Substitutions in a nanobody against a Marinilabiliaceae peroxiredoxin

The target was a thioredoxin-dependent peroxiredoxin from Marinilabiliaceae, possibly one domain of the protein.

Target sequence: MKLKEKQFAPDFTATDIYGNTFRLSDLRGKKIVLGFYRNVACPFCNRRVHQLMLNSVKLKNSNAAIVFLFESSNEKLKKSTFHKGISPWPLIGDPEQEVYKKYGVGTSVMKMMRTFVSANPMKAMKEAKENGYDTEKDEDASMAMIPADFFINENFMIERAHYGKHMDDHVPLEDLLAFAEAK

Starting nanobody, numbered sequentially along the chain: QVQLQESGGGLVQAGGSLRLSCATSTHISDFKLVAWFRQAPGKEREFVAVLEISSGSTDYANSVKNRFTISRDNAKNTVYLQMNSLKPEDTAVYYCAAILQESWSGGGFPPVNWGQGTQVTVSS

In silico complex, binder last:
């Protein structure tokens, strides 16, 4: 079930790619940007990650916590030179989609098909190769996972719940930066 | 190269029915999924229905739910869209789209094979 704005964020515990225990509620008191991404091979998701990394100084200075969840396993994320570059932000593989289910994030063949008329997957794949963020395929990937982004405020309340309408529909970068930098 | 050919479009009164056909140049089992899209004049192409071949699972756009049914006939290498209770808002060019099983891999985006389209016109 999709989450609504102005509700408390569901807490969760997971293991990050370095073997550390991550608990979302340990970040209470901070602004949190929680990103639900597809698999390691998705050019749209990797372009989004790349955009965030280009803004890393602003984000680090904001005291906001940025958290990256992928449907790929921690093992596959650790093998990816591109994804390891996300440091120092938490990078968590959730191949069983347990956290995804808590947040109502899942697959949609309809939204996947919509991607082919609302975005340009072939151009995105070419751009990923040209810009160095293409990665190895993930044979275990669901193929139809749709991304989502959540802004969680200092009181552990969901301020923004962005469920993608297709695979290239992440929350606007400027909205993310404004949230992270506010106050 | 896989070819898709739609047929069965035409003019129909509101409340009427039509069945669209998407004939394929290969066996239905070669596809991972087959879908229908439509495009009304001046609007973006939109999703209508999808059939996942191996599981038989289907999904529909909310605007056509309970009125349209996607199905197949493996012997004829054909996928159908049964359209009942048609409304003037259903007027569009309808396109068949398909993704090959062999293209369905590894987190990437497989090529989509499109048909040429068939016109459906629903008069009030």
């Amino acid at each position: 079930m999709k989450l609504k704005e102005k509700q408390f964020a569901p807490d969760f515990t997971a293991t990050d790619i370095y073997g550390n225990t991550f608990r979302l509620s340990d970040l209470r008191g901070k602004k949190i940007v929680l990103g639900f991404y597809r698999n390691v091979a998705c050019p749209f998701c990797n372009r989004r990650v790349h955009q965030l990394m280009l803004n890393s100084v602003k984000l680090k200075n904001s005291n906001a916590a940025i958290v990256f969840l992928f449907e790929s396993s921690n093992e596959k994320l650790k093998k990816s030179t591109f994804h390891k570059g996300i440091s120092p932000w938490p990078l968590i593989g959730d191949p069983e989609q347990e956290v995804y289910k808590k947040y109502g994030v899942g697959t949609s063949v309809m939204k996947m098909m919509r991607t082919f008329v609302s975005a340009n997957p072939m151009k995105a794949m070419k751009e990923a190769k040209e810009n160095g963020y293409d990665t190895e395929k993930d044979e275990d990937a669901s193929m139809a996972m749709i991304p989502a982004d959540f802004f969680i405020n200092e009181n552990f309340m969901i301020e923004r719940a962005h469920y993608g309408k297709h695979m290239d529909d992440h929350v606007p970068l400027e909205d993310l930066l404004a949230f992270a930098e506010a106050k | 190269q896989v070819q898709l050919q739609e047929s069965g479009g035409g003019l129909v009164q509101a409340g009427g029915s039509l069945r669209l056909s998407c004939a394929t140049s290969t066996h239905i089992s070669d596809f991972k999924l087959v879908a229908w899209f439509r495009q009304a004049p001046g609007k973006e192409r939109e999703f209508v229905a999808v059939l996942e071949i191996s599981s038989g699972s289907t999904d529909y756009a909310n605007s056509v739910k309970n009125r349209f049914t996607i199905s197949r006939d493996n012997a004829k290498n054909t996928v159908y869209l049964q359209m009942n209770s048609l409304k003037p808002e259903d007027t569009a060019v309808y396109y068949c789209a398909a993704i090959l099983q062999e293209s369905w891999s590894g987190g990437g985006f497989p090529p989509v094979n499109w048909g040429q389209g068939t016109q459906v016109t629903v008069s009030s």

Every structure and every effect on binding described here was computed, and none was measured.

Design 1. F109Q replaced a CDR3 phenylalanine that lay against the target's Pro43, Phe44, Phe116, Pro121, Met125 and Met167. Predicted binding was much weaker than for the starting nanobody, which remained the current lead. The glutamine variant could not be placed on the target with confidence, so there were no reliable contacts to inspect. Most likely a polar amide was a poor occupant of so hydrophobic a pocket.

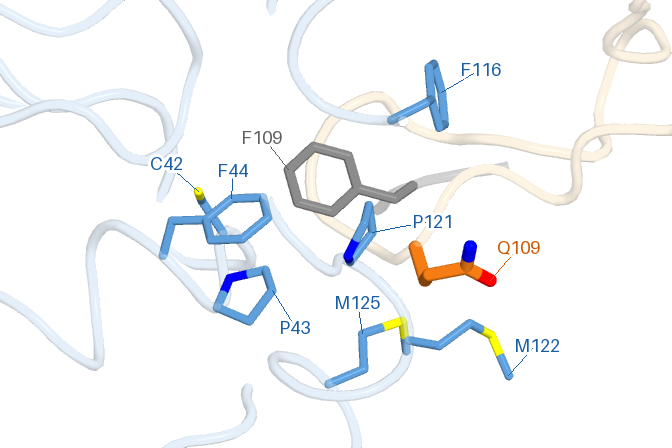
F109Q, with the old side chain in gray, the new one in orange and target residues, including Pro43, Phe44, Phe116 and Pro121, in blue. In every panel, a dashed line is a polar contact in that particular model; some don't hold up in repeat predictions, and the text doesn't count them.

Design 2. In CDR1, L33V shortened a leucine that rested on the target's helical residues Val109 and Met113. This was predicted to strengthen binding greatly, and the design became the current lead. Valine kept both contacts, while the nanobody's Ala35 and Phe47 reached Met113 and its Lys32 reached Met143, although Trp104 lost target Met112. The smaller side chain probably let the surrounding surface settle more closely against the helix.

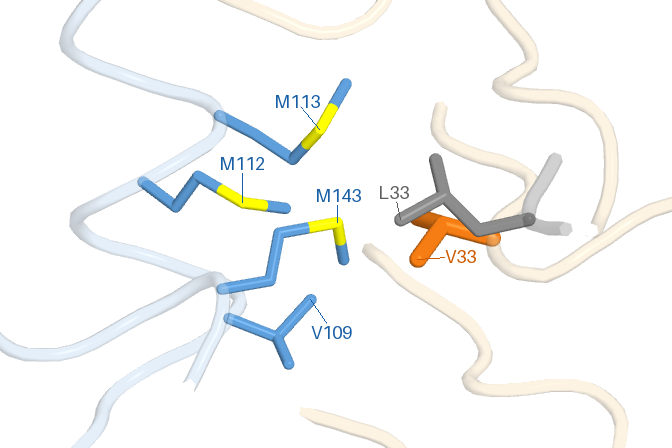
L33V beside target Val109, Met112, Met113 and Met143.

Design 3. S105K + F109L changed two CDR3 residues: Ser105, which hydrogen-bonded to target Lys137, and the phenylalanine in the hydrophobic pocket. Predicted binding was stronger, and both substitutions were carried forward. Lys105 only brushed the target's Glu139 and Met143, while Leu109 retained Pro43, Phe44 and Pro121. Nanobody Trp104 shifted from Ala141 and Ser142 to Met112 and Ala144, and Gly107 gained a backbone hydrogen bond with target Asp138. Neither substitution could be credited alone, but the pocket evidently did not require an aromatic ring.

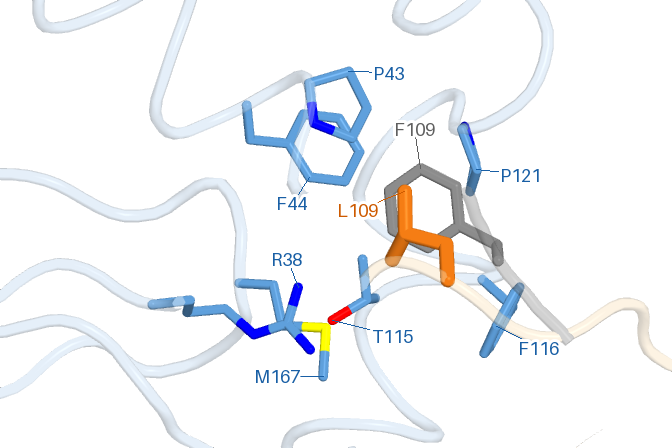
F109L among target Pro43, Phe44, Phe116, Pro121 and Met167.

Design 4. G106N added a side chain to a CDR3 glycine whose backbone hydrogen-bonded to that of target Asp138. The substitution was predicted to be harmless but no real help, so the current lead stood. Asn106 preserved the bond and leaned on target Lys137. Asparagine adopts glycine-like backbone angles more readily than most residues, which may explain the tolerance.

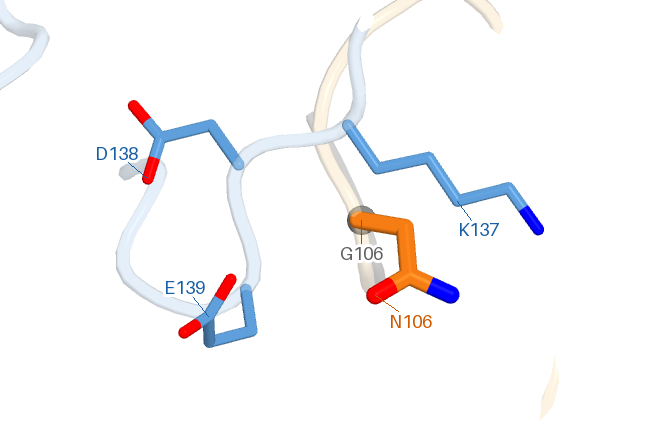
G106N next to target Lys137, Asp138 and Glu139.

Design 5. S103R + G107L + G108D altered three CDR3 positions. Ser103 had grazed target Met143, Gly107 had bonded to the Asp138 backbone, and the Gly108 backbone had hydrogen-bonded to Arg38 and Asn39. Together they were predicted to weaken binding sharply and were dropped. Asp108 made a salt bridge with Arg38, a hydrogen bond to Asn39 and a contact with Cys42, but Arg103 found no stable partner and Leu107 scarcely reached Met143. Both backbone bonds to Asp138 disappeared, suggesting that the new polar contacts could not pay for a disturbed loop.

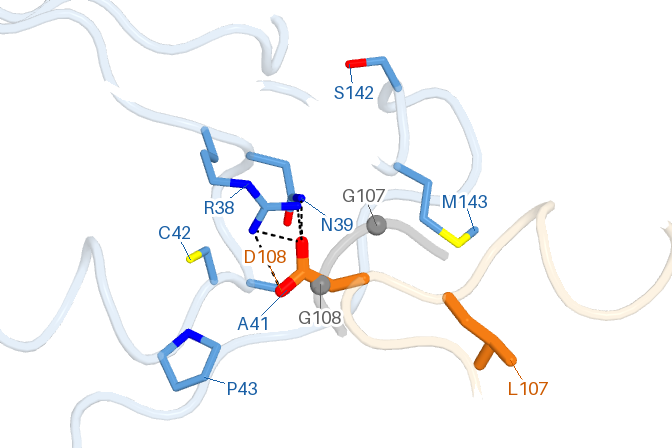
G107L and G108D near target Arg38, Asn39, Cys42 and Met143.

Design 6. V33L + I99T + G108S restored the CDR1 leucine on target Val109 and Met113, replaced a CDR3 isoleucine that also touched Met113, and changed the glycine bonded to Arg38 and Asn39. Predicted binding was far weaker, and none was kept. Leu33 held the same partners, Thr99 had no lasting contact, and Ser108 lost the backbone bonds. All three could have contributed, though only leucine at 33 had been compared on its own, in design 2.

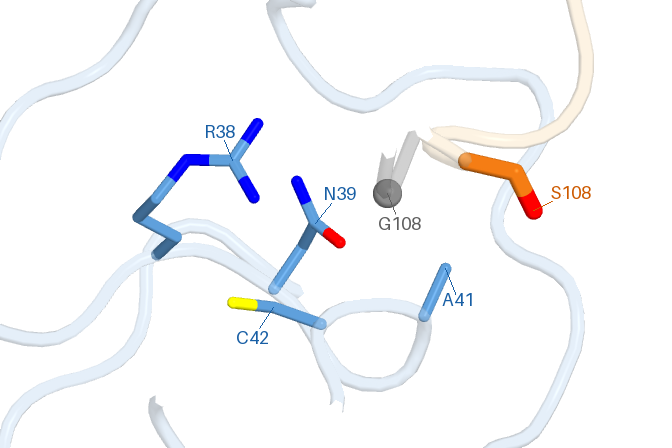
G108S with target Arg38, Asn39, Ala41 and Cys42.

Design 7. G108L changed only the glycine that bonded to the target's Arg38 and Asn39. It was predicted to be harmful and was set aside. Leucine gave up both hydrogen bonds for glancing contact with Ala41 and Met143. A side chain here probably kept the backbone from approaching that target loop properly.

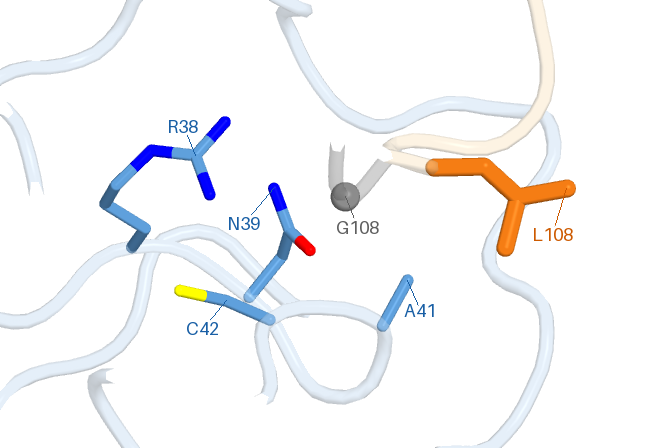
G108L facing target Arg38, Asn39, Ala41 and Cys42.

Design 8. With G106K, lysine replaced the glycine paired with the backbone of target Asp138. The prediction was for much weaker binding, leaving the current lead unchanged. Lys106 hardly touched Asp138 and the hydrogen bond was gone, a loss apparently not offset by new contacts of nanobody Ile99 with Met112 and Leu109 with Met167. No salt bridge formed despite the acidic neighbours, so backbone geometry seemed to matter more than charge.

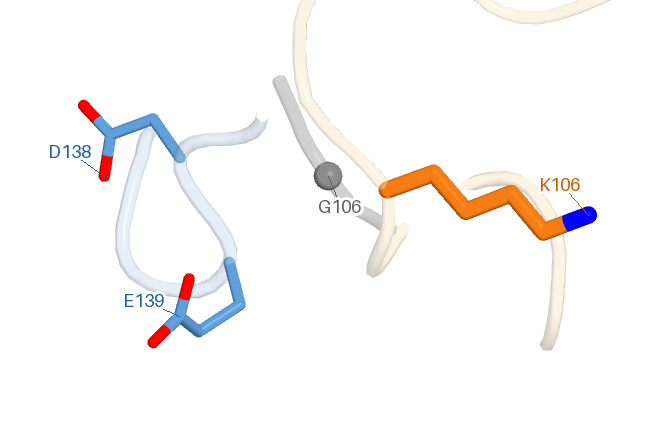
G106K beside target Asp138 and Glu139.

Design 9. G106R + G107A + V112L replaced both glycines bonded to target Asp138 and enlarged a CDR3 valine that sat on Phe116. The combination was predicted to be very harmful and was discarded. Leu112 kept Phe116 and added Met113, but Arg106 and Ala107 merely skimmed Lys137. Both bonds to Asp138 were lost, as was that from Gly108 to Asn39. Disruption of the glycine stretch was the likeliest cause, and the leucine's own effect remained unknown.

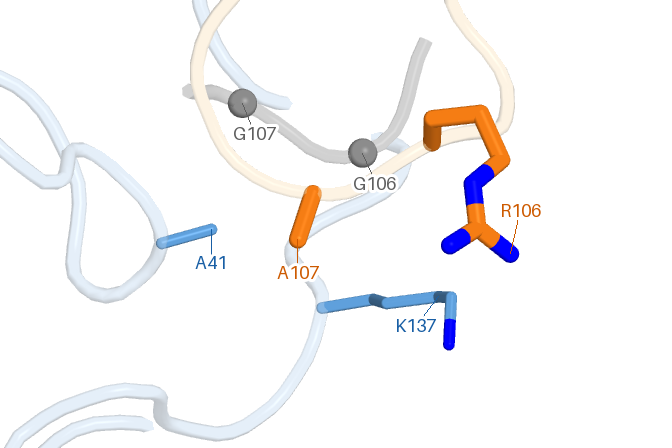
G106R and G107A near target Ala41 and Lys137, with the old binder overlaid on the new pose.

Design 10. G107D put an acid in place of the middle glycine, another backbone partner of target Asp138. Predicted binding was weaker, so the glycine stayed. Asp107 lay against Lys137 without the backbone bond, nanobody Gly108 lost Asn39, and Trp104 left Met112 and Ala144 to hydrogen-bond with the Ala141 backbone. The loop seemed to have rearranged to accommodate a side chain, perhaps also avoiding the nearby target acids.

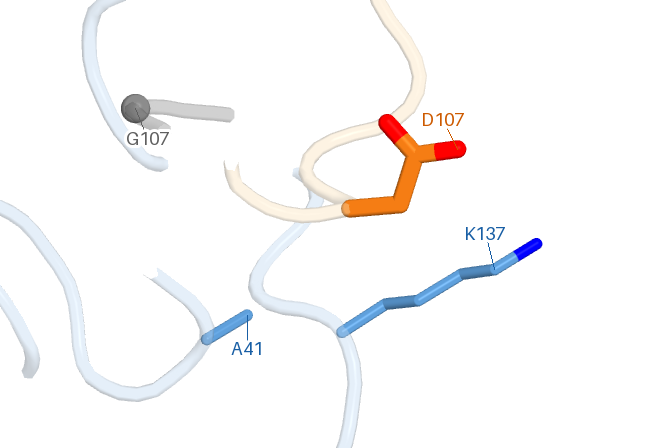
G107D near target Ala41 and Lys137, with the old binder overlaid on the new pose.

Design 11. G106Y introduced an aromatic ring at the first glycine bonded to target Asp138. This was predicted to weaken binding severely and was not retained. Tyrosine made only faint contacts with Ala41, Lys137, Asp138, Glu139 and Met143, and the hydrogen bond vanished. As with lysine, the loop probably could not hold the side chain and keep its backbone pairing, something asparagine had managed.

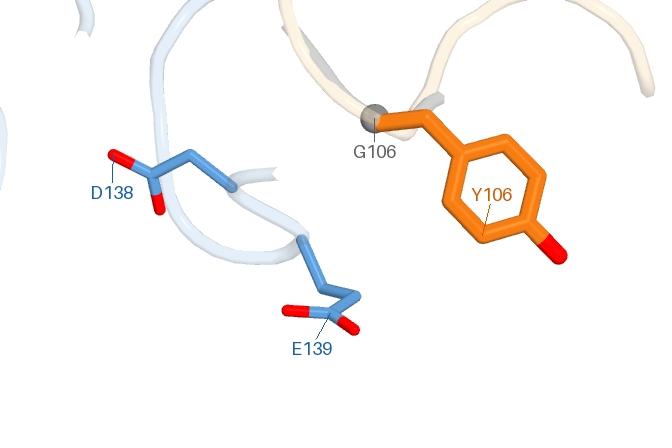
G106Y alongside target Asp138 and Glu139.

Design 12. G108P placed proline where the glycine backbone had bonded to the target's Arg38 and Asn39. Binding was predicted to be weaker than for the current lead, which was kept. Pro108 rested on Pro43 and Met125 instead, while nanobody Leu109 lost Pro43 and Gly107 lost its bond to Asp138. The rigid ring likely forced a backbone path that suited neither target loop.

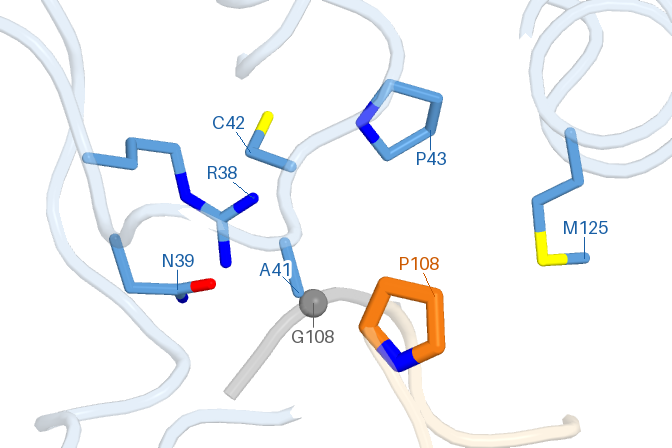
G108P with target Arg38, Asn39, Pro43 and Met125.

Design 13. In CDR2, E52L exchanged a glutamate that only just reached target Val109. The substitution was predicted to be harmful and went no further. Leucine made firmer contact with Val109, but framework Phe47 lost target Met113. That loss may have outweighed the gain, although the contacts offered no clear explanation.

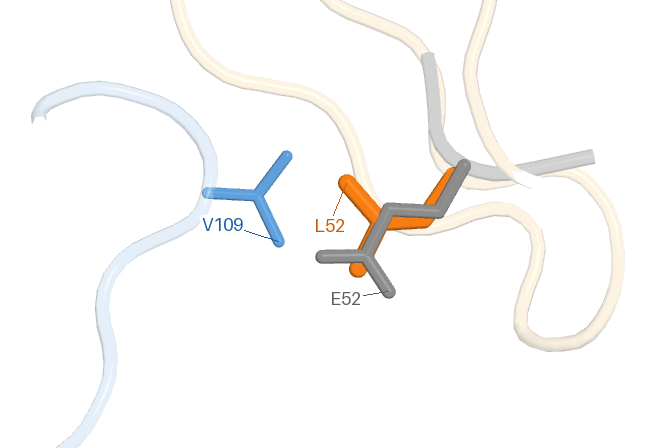
E52L next to target Val109.

Design 14. K32A trimmed a CDR1 lysine that had no persistent target contact in the current lead. Predicted binding was stronger, and this design took over as the current lead. Alanine did not touch the target either. In CDR3, Pro110 moved from target Phe116 to Met112, Trp104 lost Ala144, and Gly107 lost its bond to Asp138, which was thus apparently dispensable. These changes did not account for the gain, which was presumably indirect.

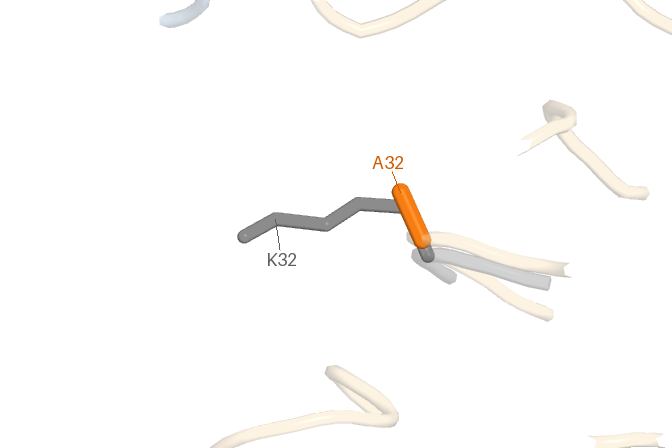
K32A, with no target residue near enough to be drawn.

Design 15. G106K was tried on the Ala32 background, where Gly106 still bonded to the backbone of target Asp138. Predicted binding was far weaker, and the glycine was retained. Lysine only grazed Lys137, Asp138 and Met143, the backbone bond broke, and nanobody Gly108 lost Arg38. Leu109 gained the target's Met125 and Met167, but as in design 8, extra packing seemed unable to replace the backbone pairing.

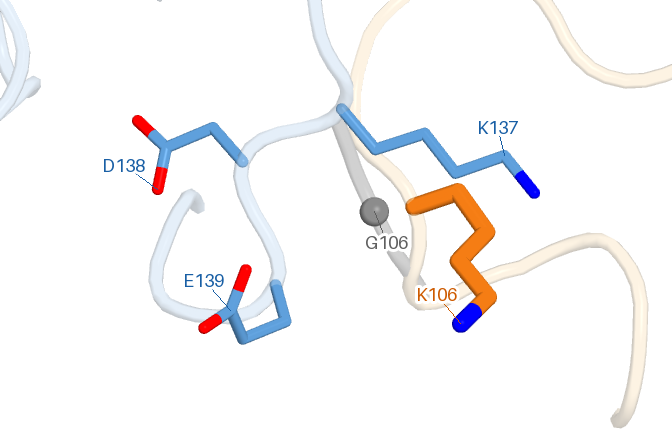
G106K near target Lys137, Asp138 and Glu139.

Design 16. L100R + S103D + L109V changed three CDR3 residues. Leu100 had no regular target partner, Ser103 lightly touched Met143, and Leu109 lay on Pro43, Phe44 and Pro121. The set was predicted to be helpful and gave a new current lead. Arg100 stayed clear of the target and Asp103 remained marginal, while nanobody Val109 kept the three pocket contacts and added Phe116 and Met167. A compact, branched side chain may have seated better, though the two new charges could also have acted by shaping the loop.

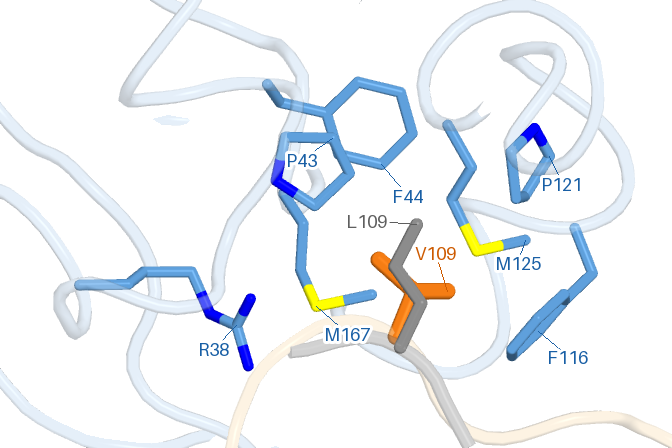
L109V among target Pro43, Phe44, Phe116, Pro121 and Met167.

Design 17. V50R + V109I replaced a CDR2 valine on target Met110 and lengthened the CDR3 valine in the pocket. The pair was predicted to weaken binding greatly and was rejected. Ile109 kept all of the valine's partners, whereas Arg50 lay on target Val109 instead of Met110. Nanobody Val33 and Phe47 both lost Met113, and Phe47 also lost Arg114. A long, charged residue against the hydrophobic helix was the likelier culprit, although it was not tested alone.

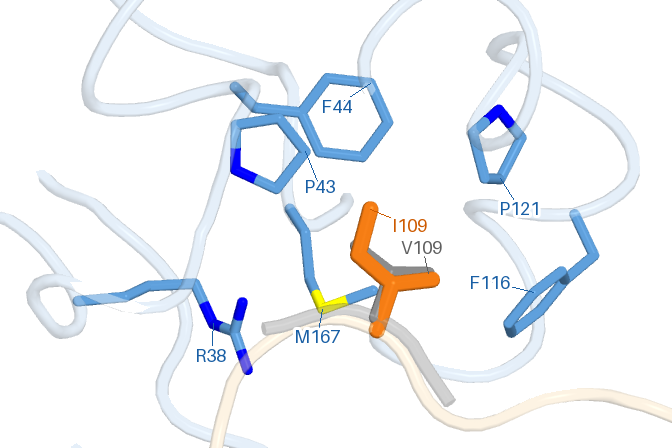
V109I with target Pro43, Phe44, Phe116, Pro121 and Met167.

Design 18. K105R swapped one basic residue for another at a CDR3 position in slight contact with target Met143. Predicted binding was essentially unchanged, and lysine was kept. Arginine only brushed Glu139 and Met143, consistent with a peripheral site that distinguished little between the two.

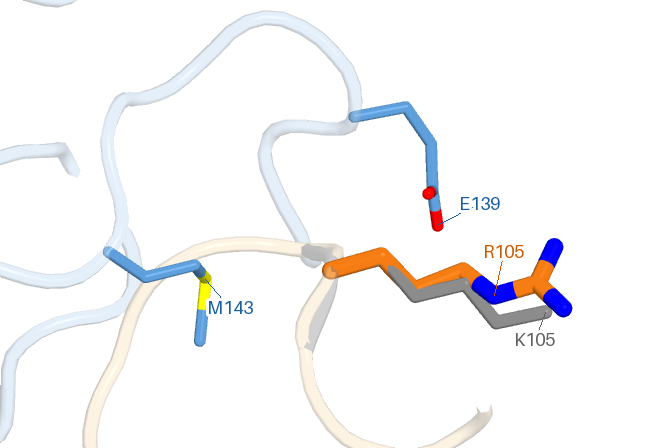
K105R beside target Glu139 and Met143.

The best overall was design 16, carrying K32A + L33V + L100R + S103D + S105K + F109V. Its interface was modelled with confidence, and its predicted binding was much stronger than that of the starting nanobody.

Final sequence: QVQLQESGGGLVQAGGSLRLSCATSTHISDFAVVAWFRQAPGKEREFVAVLEISSGSTDYANSVKNRFTISRDNAKNTVYLQMNSLKPEDTAVYYCAAIRQEDWKGGGVPPVNWGQGTQVTVSS

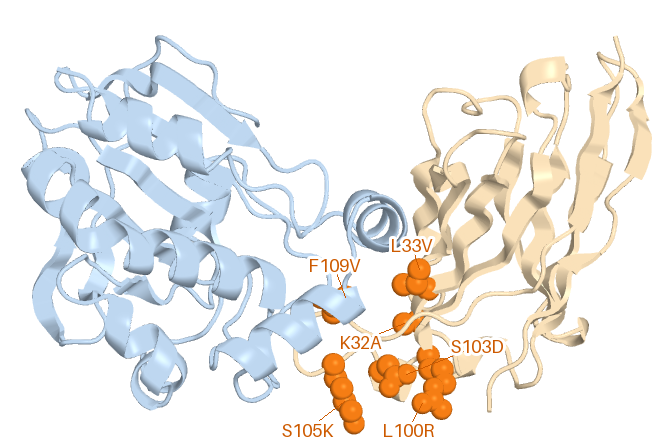
The final complex, with the target in pale blue, the nanobody in pale orange and side chains that differ from the start as orange spheres.

Against this target, the predictions favored a close, largely nonpolar fit along the helical stretch from Val109 to Val117, especially around Met113. The nanobody supplied it through Val33, Ala35, Phe37, Phe47, Val50, Ile99, Trp104 and Val112, with Trp104 and Pro110 also covering target Met143. Valine was clearly preferred to leucine at 33, and alanine to lysine at 32. Nanobody position 109 called for a hydrophobic side chain in the pocket of Pro43, Phe44, Phe116, Pro121 and Met167, and valine was enough.

The predictions also favored glycines at nanobody positions 106 to 108, preserving backbone hydrogen bonds from 106 to target Asp138 and from 108 to Arg38 and Asn39. Asparagine at 106 was the only tolerated replacement among those tried. Charged residues were accommodated at the peripheral positions 100, 103 and 105. The things to avoid were bulk or rigidity in the glycine stretch, a polar residue at 109, leucine at 52 and, less certainly, arginine at 50.